A helical tryptophan marks this site on a glutaredoxin family protein from Brevibacterium, with acidic residues before it in the sequence and a stretch rich in lysine and arginine after it. The binder is a nanobody (VHH). None of these designs has been made or assayed; their structures and binding effects are all computed.

Target sequence: MSVELTFLTRPGCGLCVTAMDVIEDTLGEHIAAGDVTVTTVDIETDADLIAQHEWDIPVVLLNGRKHAKHRIDGTRLKRTVETLLARG

Starting nanobody: EVQLVESGGGLVQAGGSLRLFCAASGFTSDDYWGAWLRQAPGKRREWVADIDSQGYTDYADSVKDRFTISRDNAKNTVSLQMNSLKPEDTAIYFCARELTAYTNTPPGPHKAPIYWGQGTQVTVSS

Co-folded model of the target and the binder:
């Protein structure tokens, strides 16, 4: 019944700050209701994450699937999250 | 065996156009992110453009409005149309594909397989 949002980031990433603002602005009510759980992961803690994502950060995964990277479109994010919530 | 092969590179005058193609063999899923990256002499590799399984695209600021990434699932290709080329676009261009989700239980939250092409040279003369 909840969607897991994984946010891949790294220290000093200006786009990451902007992307988190979009996530909170767009999904704030869903997060407060427990419909969306946000987990933030610093890619510098894992060499495989660096190797896979260093050109892509910030990255948003929804239920383990890569949804978006770099700049996050709030309308698309909301639509996808609500579709996932309806499925399950 | 999965193989990605780039083609369409070459020498072109500034202001000209080229179209790159990335053909895949042994790759049977449409559920992937396609990407183009480039590496200029003496520089580190940089991201150029990507396209997801639903056709959503994004571009580096340096190529925005000049380059267009597209995909043709029937032909198993990802393409990069490059217009208004500049000498600064001179580089080896690599295509890559990343599966959107894991097919098994690897370490970490998202460590999907990534496949790389060998690269194709693009040279833009002034």
């Amino acid at each position: 019944m909840s969607v897991e949002l994984t946010f891949l980031t790294r220290p000093g990433c200006g786009l990451c700050v902007t992307a988190m603002d979009v996530i909170e602005d767009t999904l704030g009510e869903h997060i407060a209701a427990g419909d969306v759980t946000v987990t933030t992961v610093d890619i510098e803690t894992d060499a495989d994450l660096i190797a896979q994502h260093e050109w892509d950060i910030p990255v948003v995964l929804l239920n383990g699937r890569k949804h978006a990277k770099h700049r996050i479109d709030g309308t698309r994010l909301k639509r996808t999250v609500e579709t996932l919530l309806a499925r399950g | 065996e999965v193989q990605l092969v780039e083609s369409g590179g070459g020498l072109v005058q500034a202001g000209g156009s080229l179209r790159l193609f990335c053909a895949a063999s042994g790759f049977t899923s449409d559920d992937y992110w396609g990407a183009w990256l480039r590496q200029a002499p003496g520089k580190r590799r940089e991201w150029v453009a990507d396209i997801d399984s639903q056709g959503y695209t994004d571009y580096a600021d340096s190529v925005k409005d000049r380059f267009t990434i597209s995909r043709d699932n029937a032909k198993n290709t990802v393409s990069l149309q490059m217009n208004s080329l500049k000498p600064e676009d001179t580089a080896i261009y690599f295509c890559a594909r990343e599966l959107t989700a894991y097919t098994n239980t690897p370490p970490g939250p998202h460590k999907a397989p990534i496949y790389w092409g060998q690269g194709t040279q693009v040279t833009v003369s002034s």

Numbering runs sequentially along each chain and follows no antibody scheme. In the starting model, the binder's framework residues L37, R45 and W116 gather around that tryptophan, target W55. CDR1 and CDR2 face the basic stretch from target R65 to R76, while CDR3 reaches target R65 and K66 and the helix bearing D48, Q52 and H53.

## Mutant 1: I114V

The change under evaluation is I114V, and the result is a looser predicted binder than the start. In CDR3, I114 makes no steady contact with the target, and the valine mutant cannot be placed reliably, so contacts do not explain the loss. The isoleucine may help support the loop, and it stays.

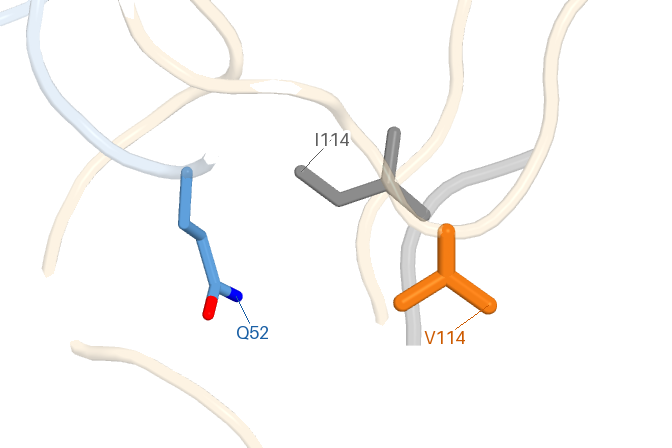
I114V overlaid on the earlier pose near target Q52, with the old side chain gray, the new one orange and the target blue. The close-ups each come from a single predicted structure, whose polar contacts are dashed; the text follows the consensus of the predictions, so the two can differ.

## Mutant 2: D58S

Predicted effect of D58S on affinity: detrimental. D58 in CDR2 forms a salt bridge with R71 in a target loop; with serine, the binding geometry is uncertain. A short, neutral hydroxyl probably cannot stand in for a negative charge on this basic surface. D58 is retained.

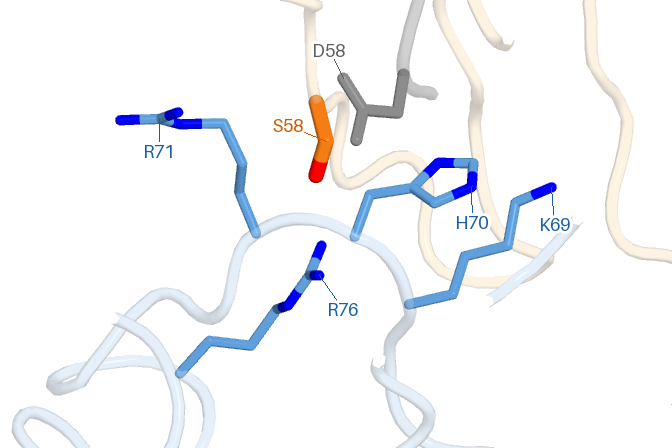
D58S with target K69, H70, R71 and R76.

## Mutant 3: I114Q

After I114Q, the binder is expected to hold the target more loosely than the start does. There is no steady contact to lose at this CDR3 position, yet the mutant yields no dependable complex. Both a smaller and a more polar residue fall short, hinting that hydrophobic bulk matters here. The change is dropped.

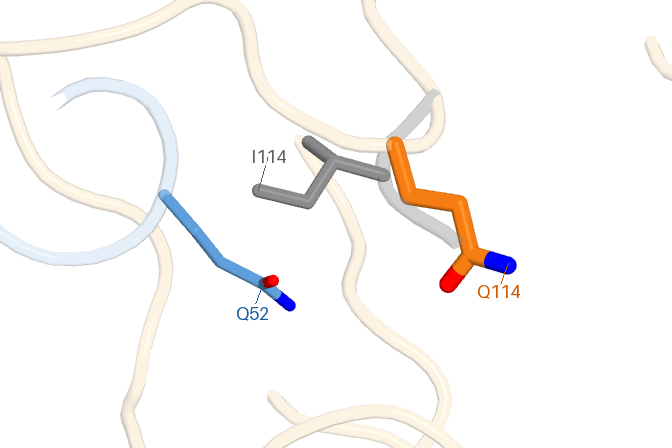
I114Q overlaid on the earlier pose, beside target Q52.

## Mutant 4: D31G

Next is D31G, which gives a weaker modelled binder than the start. D31 in CDR1 pairs with R65 on a target strand, and the glycine mutant has no well-defined placement. Glycine removes the charge and frees the backbone, either of which could be responsible. The start remains the best design so far.

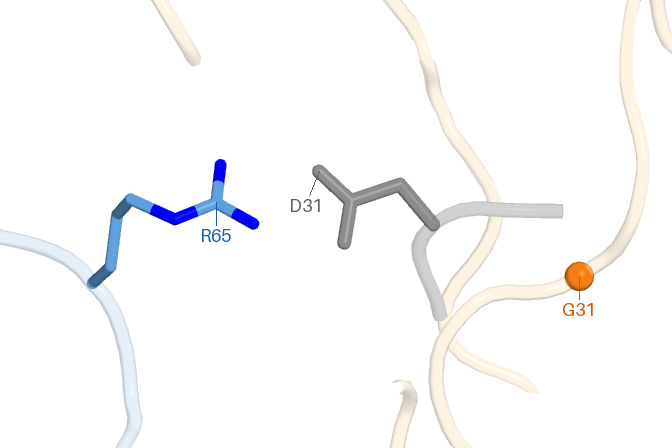
D31G superposed on the earlier pose, with target R65.

## Mutant 5: H110Y

Computed effect of H110Y on affinity: beneficial. H110 in CDR3 hydrogen-bonds through its backbone to target H53. Tyrosine keeps that bond and also rests against target T6, L8 and V41. Its larger ring probably helps by covering this largely nonpolar patch of strand. Y110 is carried forward.

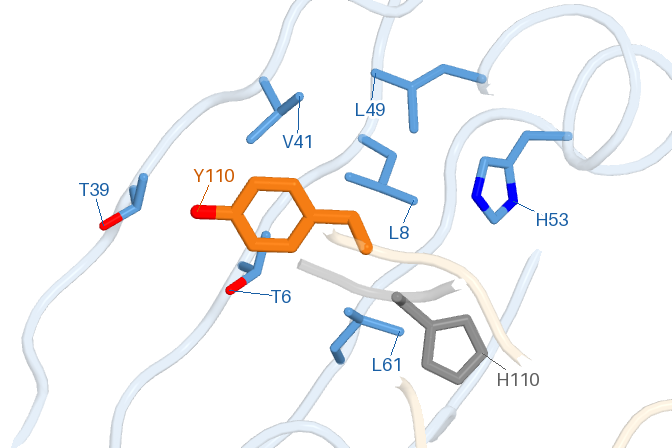
H110Y among target T6, L8, T39, V41, L49, H53 and L61.

## Mutant 6: A112L

With A112L, the binder's predicted hold is looser than that of the best design so far. This CDR3 residue keeps its backbone hydrogen bond to target Q52, and leucine adds packing against target K66. The contacts alone do not account for the loss; the extra bulk may sit awkwardly among its present neighbours. The change is set aside.

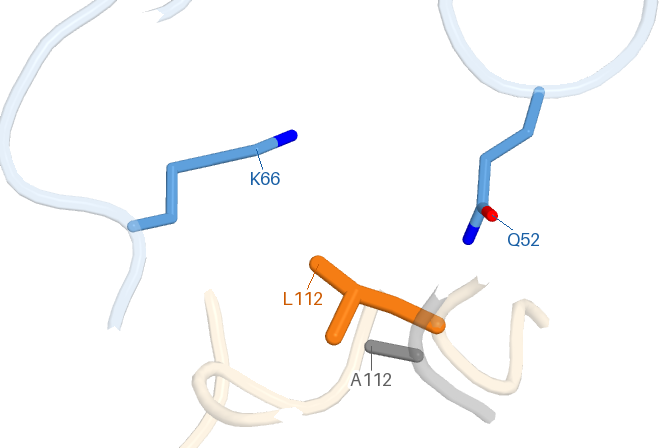
A112L with target Q52 and K66.

## Mutant 7: D50W

Here the change is D50W, and the mutant is predicted to bind far more loosely than the best design so far. D50 in CDR2 lies against target K69 and forms a salt bridge with it. With tryptophan, no convincing complex emerges. The indole carries no charge to pair with the lysine and may also crowd it. D50 stays.

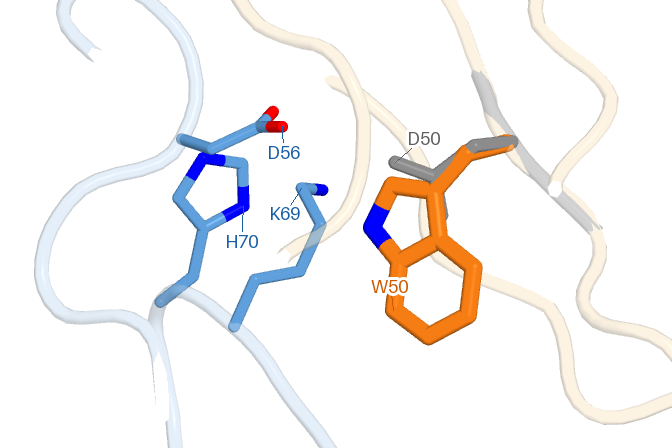
D50W laid onto the earlier pose, with target D56, K69 and H70.

## Mutant 8: T100E

Expected effect of T100E on affinity: unfavorable. T100 in CDR3 nestles against target R65 and K66, and its backbone hydrogen-bonds to that of K66. Glutamate preserves the bond and gains a salt bridge to R65, but gives up the packing. The fit of a compact, branched side chain along this strand seems worth more than another ion pair, and T100 is kept.

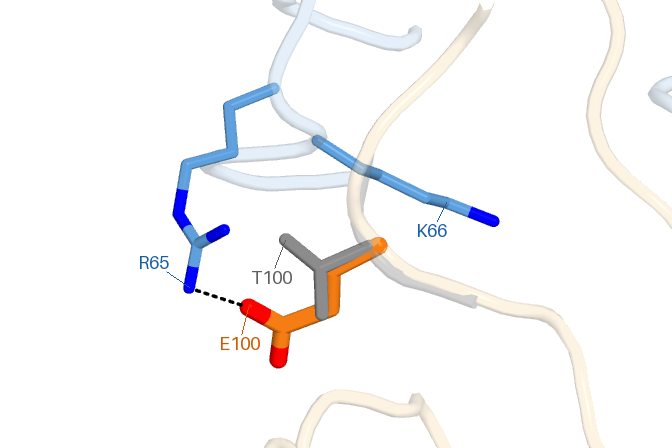
T100E beside target R65 and K66.

## Mutant 9: D31E

After D31E, the modelled binder grips less tightly than the best design so far. Either acid at this CDR1 position forms a salt bridge with target R65, so the contacts leave the difference unexplained. The longer, more flexible glutamate may cost more to hold in place. Aspartate remains.

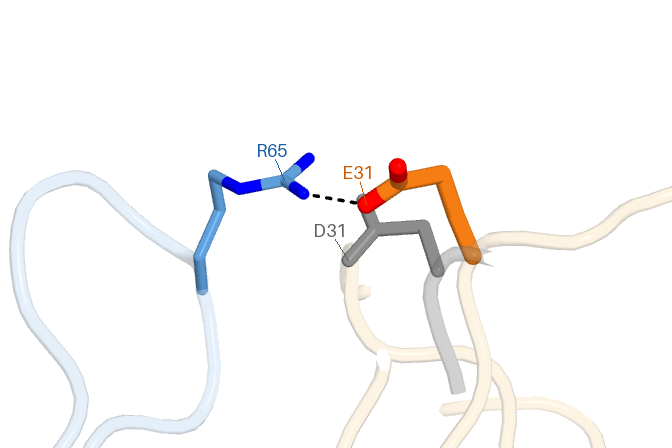
D31E opposite target R65.

## Mutant 10: D52H

Evaluating D52H gives a much looser predicted binder than the best design so far. D52 in CDR2 forms a salt bridge with R76 on a target helix, whereas the histidine mutant cannot be positioned with confidence. A bulkier, mostly neutral ring is presumably a poor partner for arginine. The change is discarded.

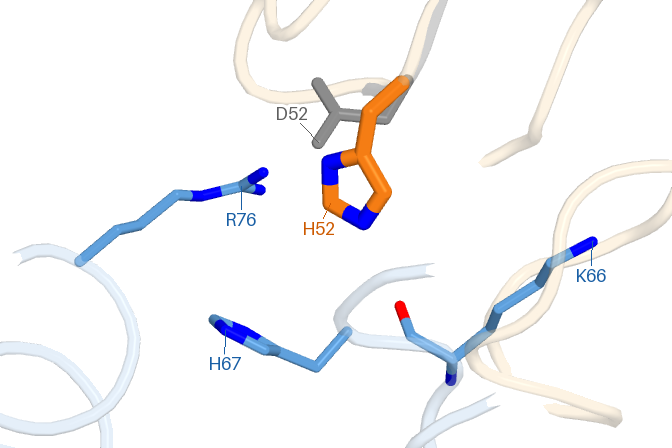
D52H overlaid on the earlier pose, with target K66, H67 and R76.

## Mutant 11: E98Q

Modelled effect of E98Q on affinity: favorable. E98 in CDR3 hydrogen-bonds to target Q52 and forms a salt bridge with K66, but also sits close to the negative charge of target D56. Glutamine replaces these with a hydrogen bond to K66. Relief of the repulsion plausibly outweighs the lost ion pair.

Elsewhere, binder D58 switches its salt bridge from target R71 to K69, binder D50 stops packing against K69 while staying paired with it, and binder Y102 gains a hydrogen bond to target H53. These shifts may contribute too. H110Y/E98Q becomes the best design so far.

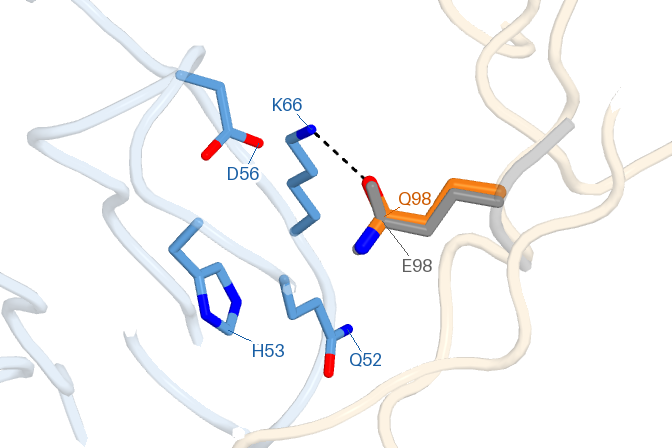
E98Q with target Q52, H53, D56 and K66.

## Mutant 12: D50G

After D50G, the binder is predicted to hold on far more loosely than the best design so far. Glycine cannot make this CDR2 residue's salt bridge to target K69, and the bound arrangement becomes uncertain. Since both a very large and a minimal replacement fare badly, the missing carboxylate is the likely common cause. D50 is retained.

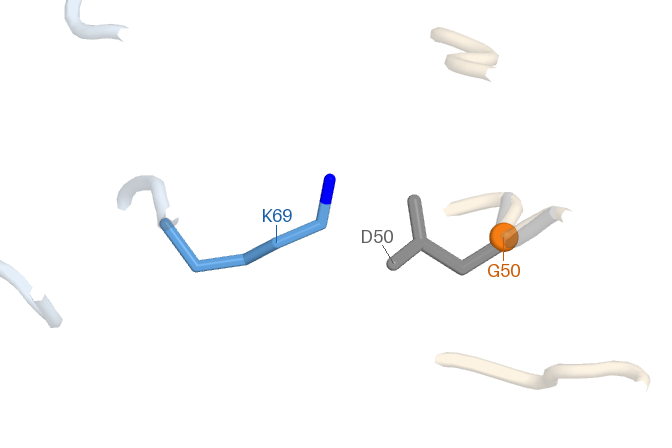
D50G superposed on the earlier pose, near target K69.

## Mutant 13: I114Q

I114Q is evaluated again, now on H110Y/E98Q, and the computed binding is much weaker than that of this parent. I114 only grazes target Q52 here, and the glutamine mutant again lacks a reliable placement. So slight a contact hardly explains so large a loss, which fits a role for isoleucine in shaping CDR3. I114 stays.

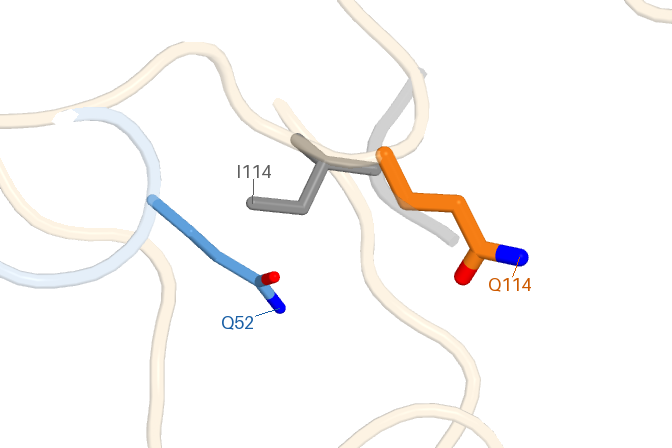
I114Q laid onto the earlier pose, with target Q52.

## Mutant 14: D52Q

Predicted effect of D52Q on affinity: strongly detrimental. The CDR2 aspartate pairs with target R76; with glutamine, no trustworthy binding mode appears. An amide can hydrogen-bond but has no charge. Taken with D52H, this suggests a need for the acid, its small size, or both. D52 is kept.

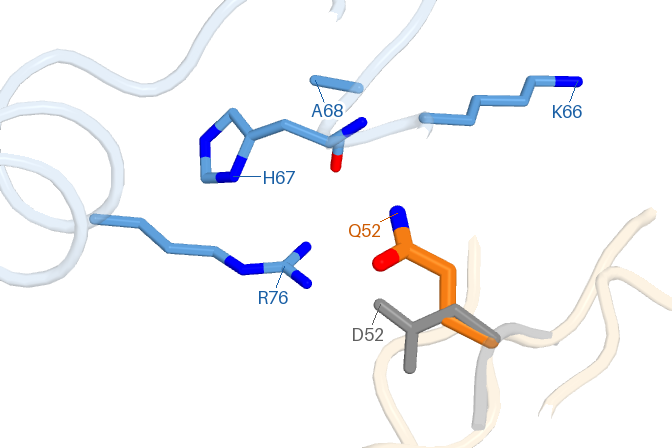
D52Q overlaid on the earlier pose, with target K66, H67, A68 and R76.

## Mutant 15: K111E

With K111E, the expected grip is weaker than that of the best design so far. K111 in CDR3 lies along target D48 and Q52 and forms a salt bridge with D48. Glutamate merely brushes Q52. This end of the site is acidic, so the reversed charge is probably repelled. Lysine remains.

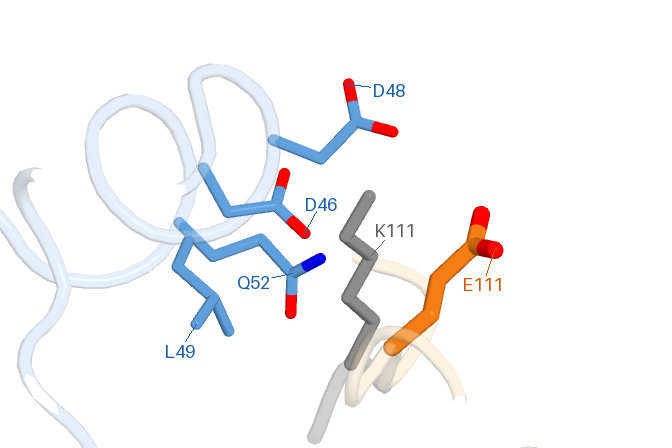
K111E with target D46, D48, L49 and Q52.

## Mutant 16: A112L

A112L returns, this time on H110Y/E98Q, and the result is a tighter predicted binder than the best design so far. The CDR3 backbone still hydrogen-bonds to target Q52, and leucine now presses against target H53 as well as K66. Binder Q98 gains a hydrogen bond to the backbone of Q52. In exchange, binder W47 loses its packing with target K69, binder Y102 loses its bond to H53, and binder D50 comes near the like charge of target D56.

This mutant differs from mutant 6 only by E98Q, so the value of leucine appears to depend on position 98. Perhaps replacing the ion pair with K66 lets the leucine settle better. L112 is carried forward.

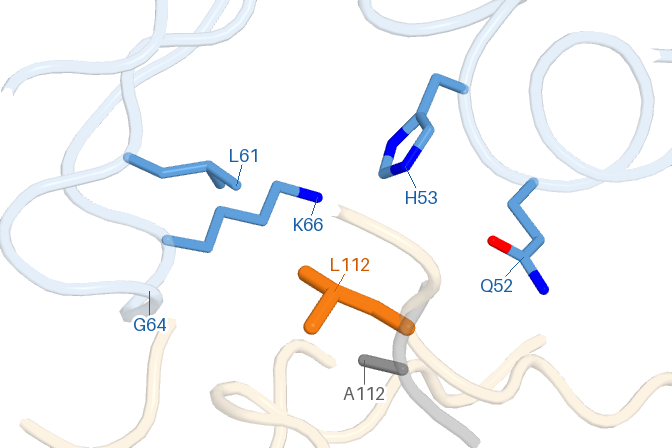
A112L among target Q52, H53, L61, G64 and K66.

## Mutant 17: L112G

Computed effect of L112G on affinity: severely detrimental. Packing against target H53 and K66 disappears along with the backbone bond to Q52, leaving only a glancing contact with that residue. Binder Q98 now bonds to Q52 without using the target's backbone, and binder D58 loses its salt bridge to target K69.

Binder D50 regains packing with K69 and moves clear of target D56, and the backbone of binder Y59 bonds to target R71, but these gains apparently do not compensate. Glycine likely both leaves a gap and loosens CDR3. L112 stays.

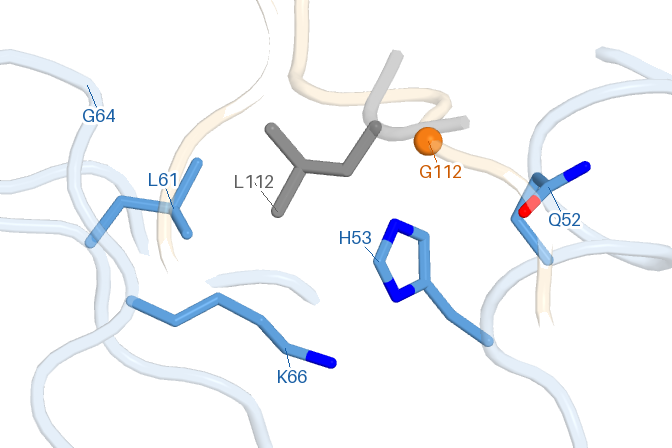
L112G with target Q52, H53, L61, G64 and K66.

## The resulting design

The best design overall is E98Q/H110Y/A112L. It is predicted to bind far better than the start, and its interface is modelled with confidence.

Final sequence: EVQLVESGGGLVQAGGSLRLFCAASGFTSDDYWGAWLRQAPGKRREWVADIDSQGYTDYADSVKDRFTISRDNAKNTVSLQMNSLKPEDTAIYFCARQLTAYTNTPPGPYKLPIYWGQGTQVTVSS

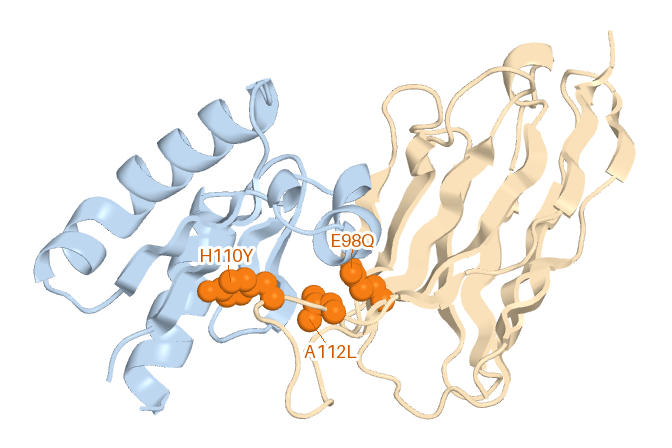
The whole final complex, with the target pale blue, the binder pale orange and the side chains changed by E98Q/H110Y/A112L as orange spheres.

## What this target wants from a binder

The predictions favor aspartates facing the target's basic stretch: binder D31 at R65, D50 and D58 at K69, and D52 at R76. Of these, positions 50 and 52 show the largest predicted losses on replacement. At the acidic end, they favor a positive binder K111 against target D46 and D48, and near target D56, a neutral hydrogen-bonding Q98.

For packing, the models prefer an aromatic Y110 over target T6, L8, V41 and L61, a compact T100 along target R65 and K66, and a hydrophobic L112 against target H53 and K66, provided Q98 is present. Isoleucine is preferred at 114, though it only packs against target Q52. Binder L37, R45 and W116 still surround target W55, and binder W33 covers target K66 through K69, but no mutant tests them.

The predictions argue against removing the binder's interface aspartates, lengthening D31, placing glutamate at 98, 100 or 111, putting glycine at 112, or making 114 smaller or polar. They also favor revisiting a rejected change once a neighbouring residue has changed.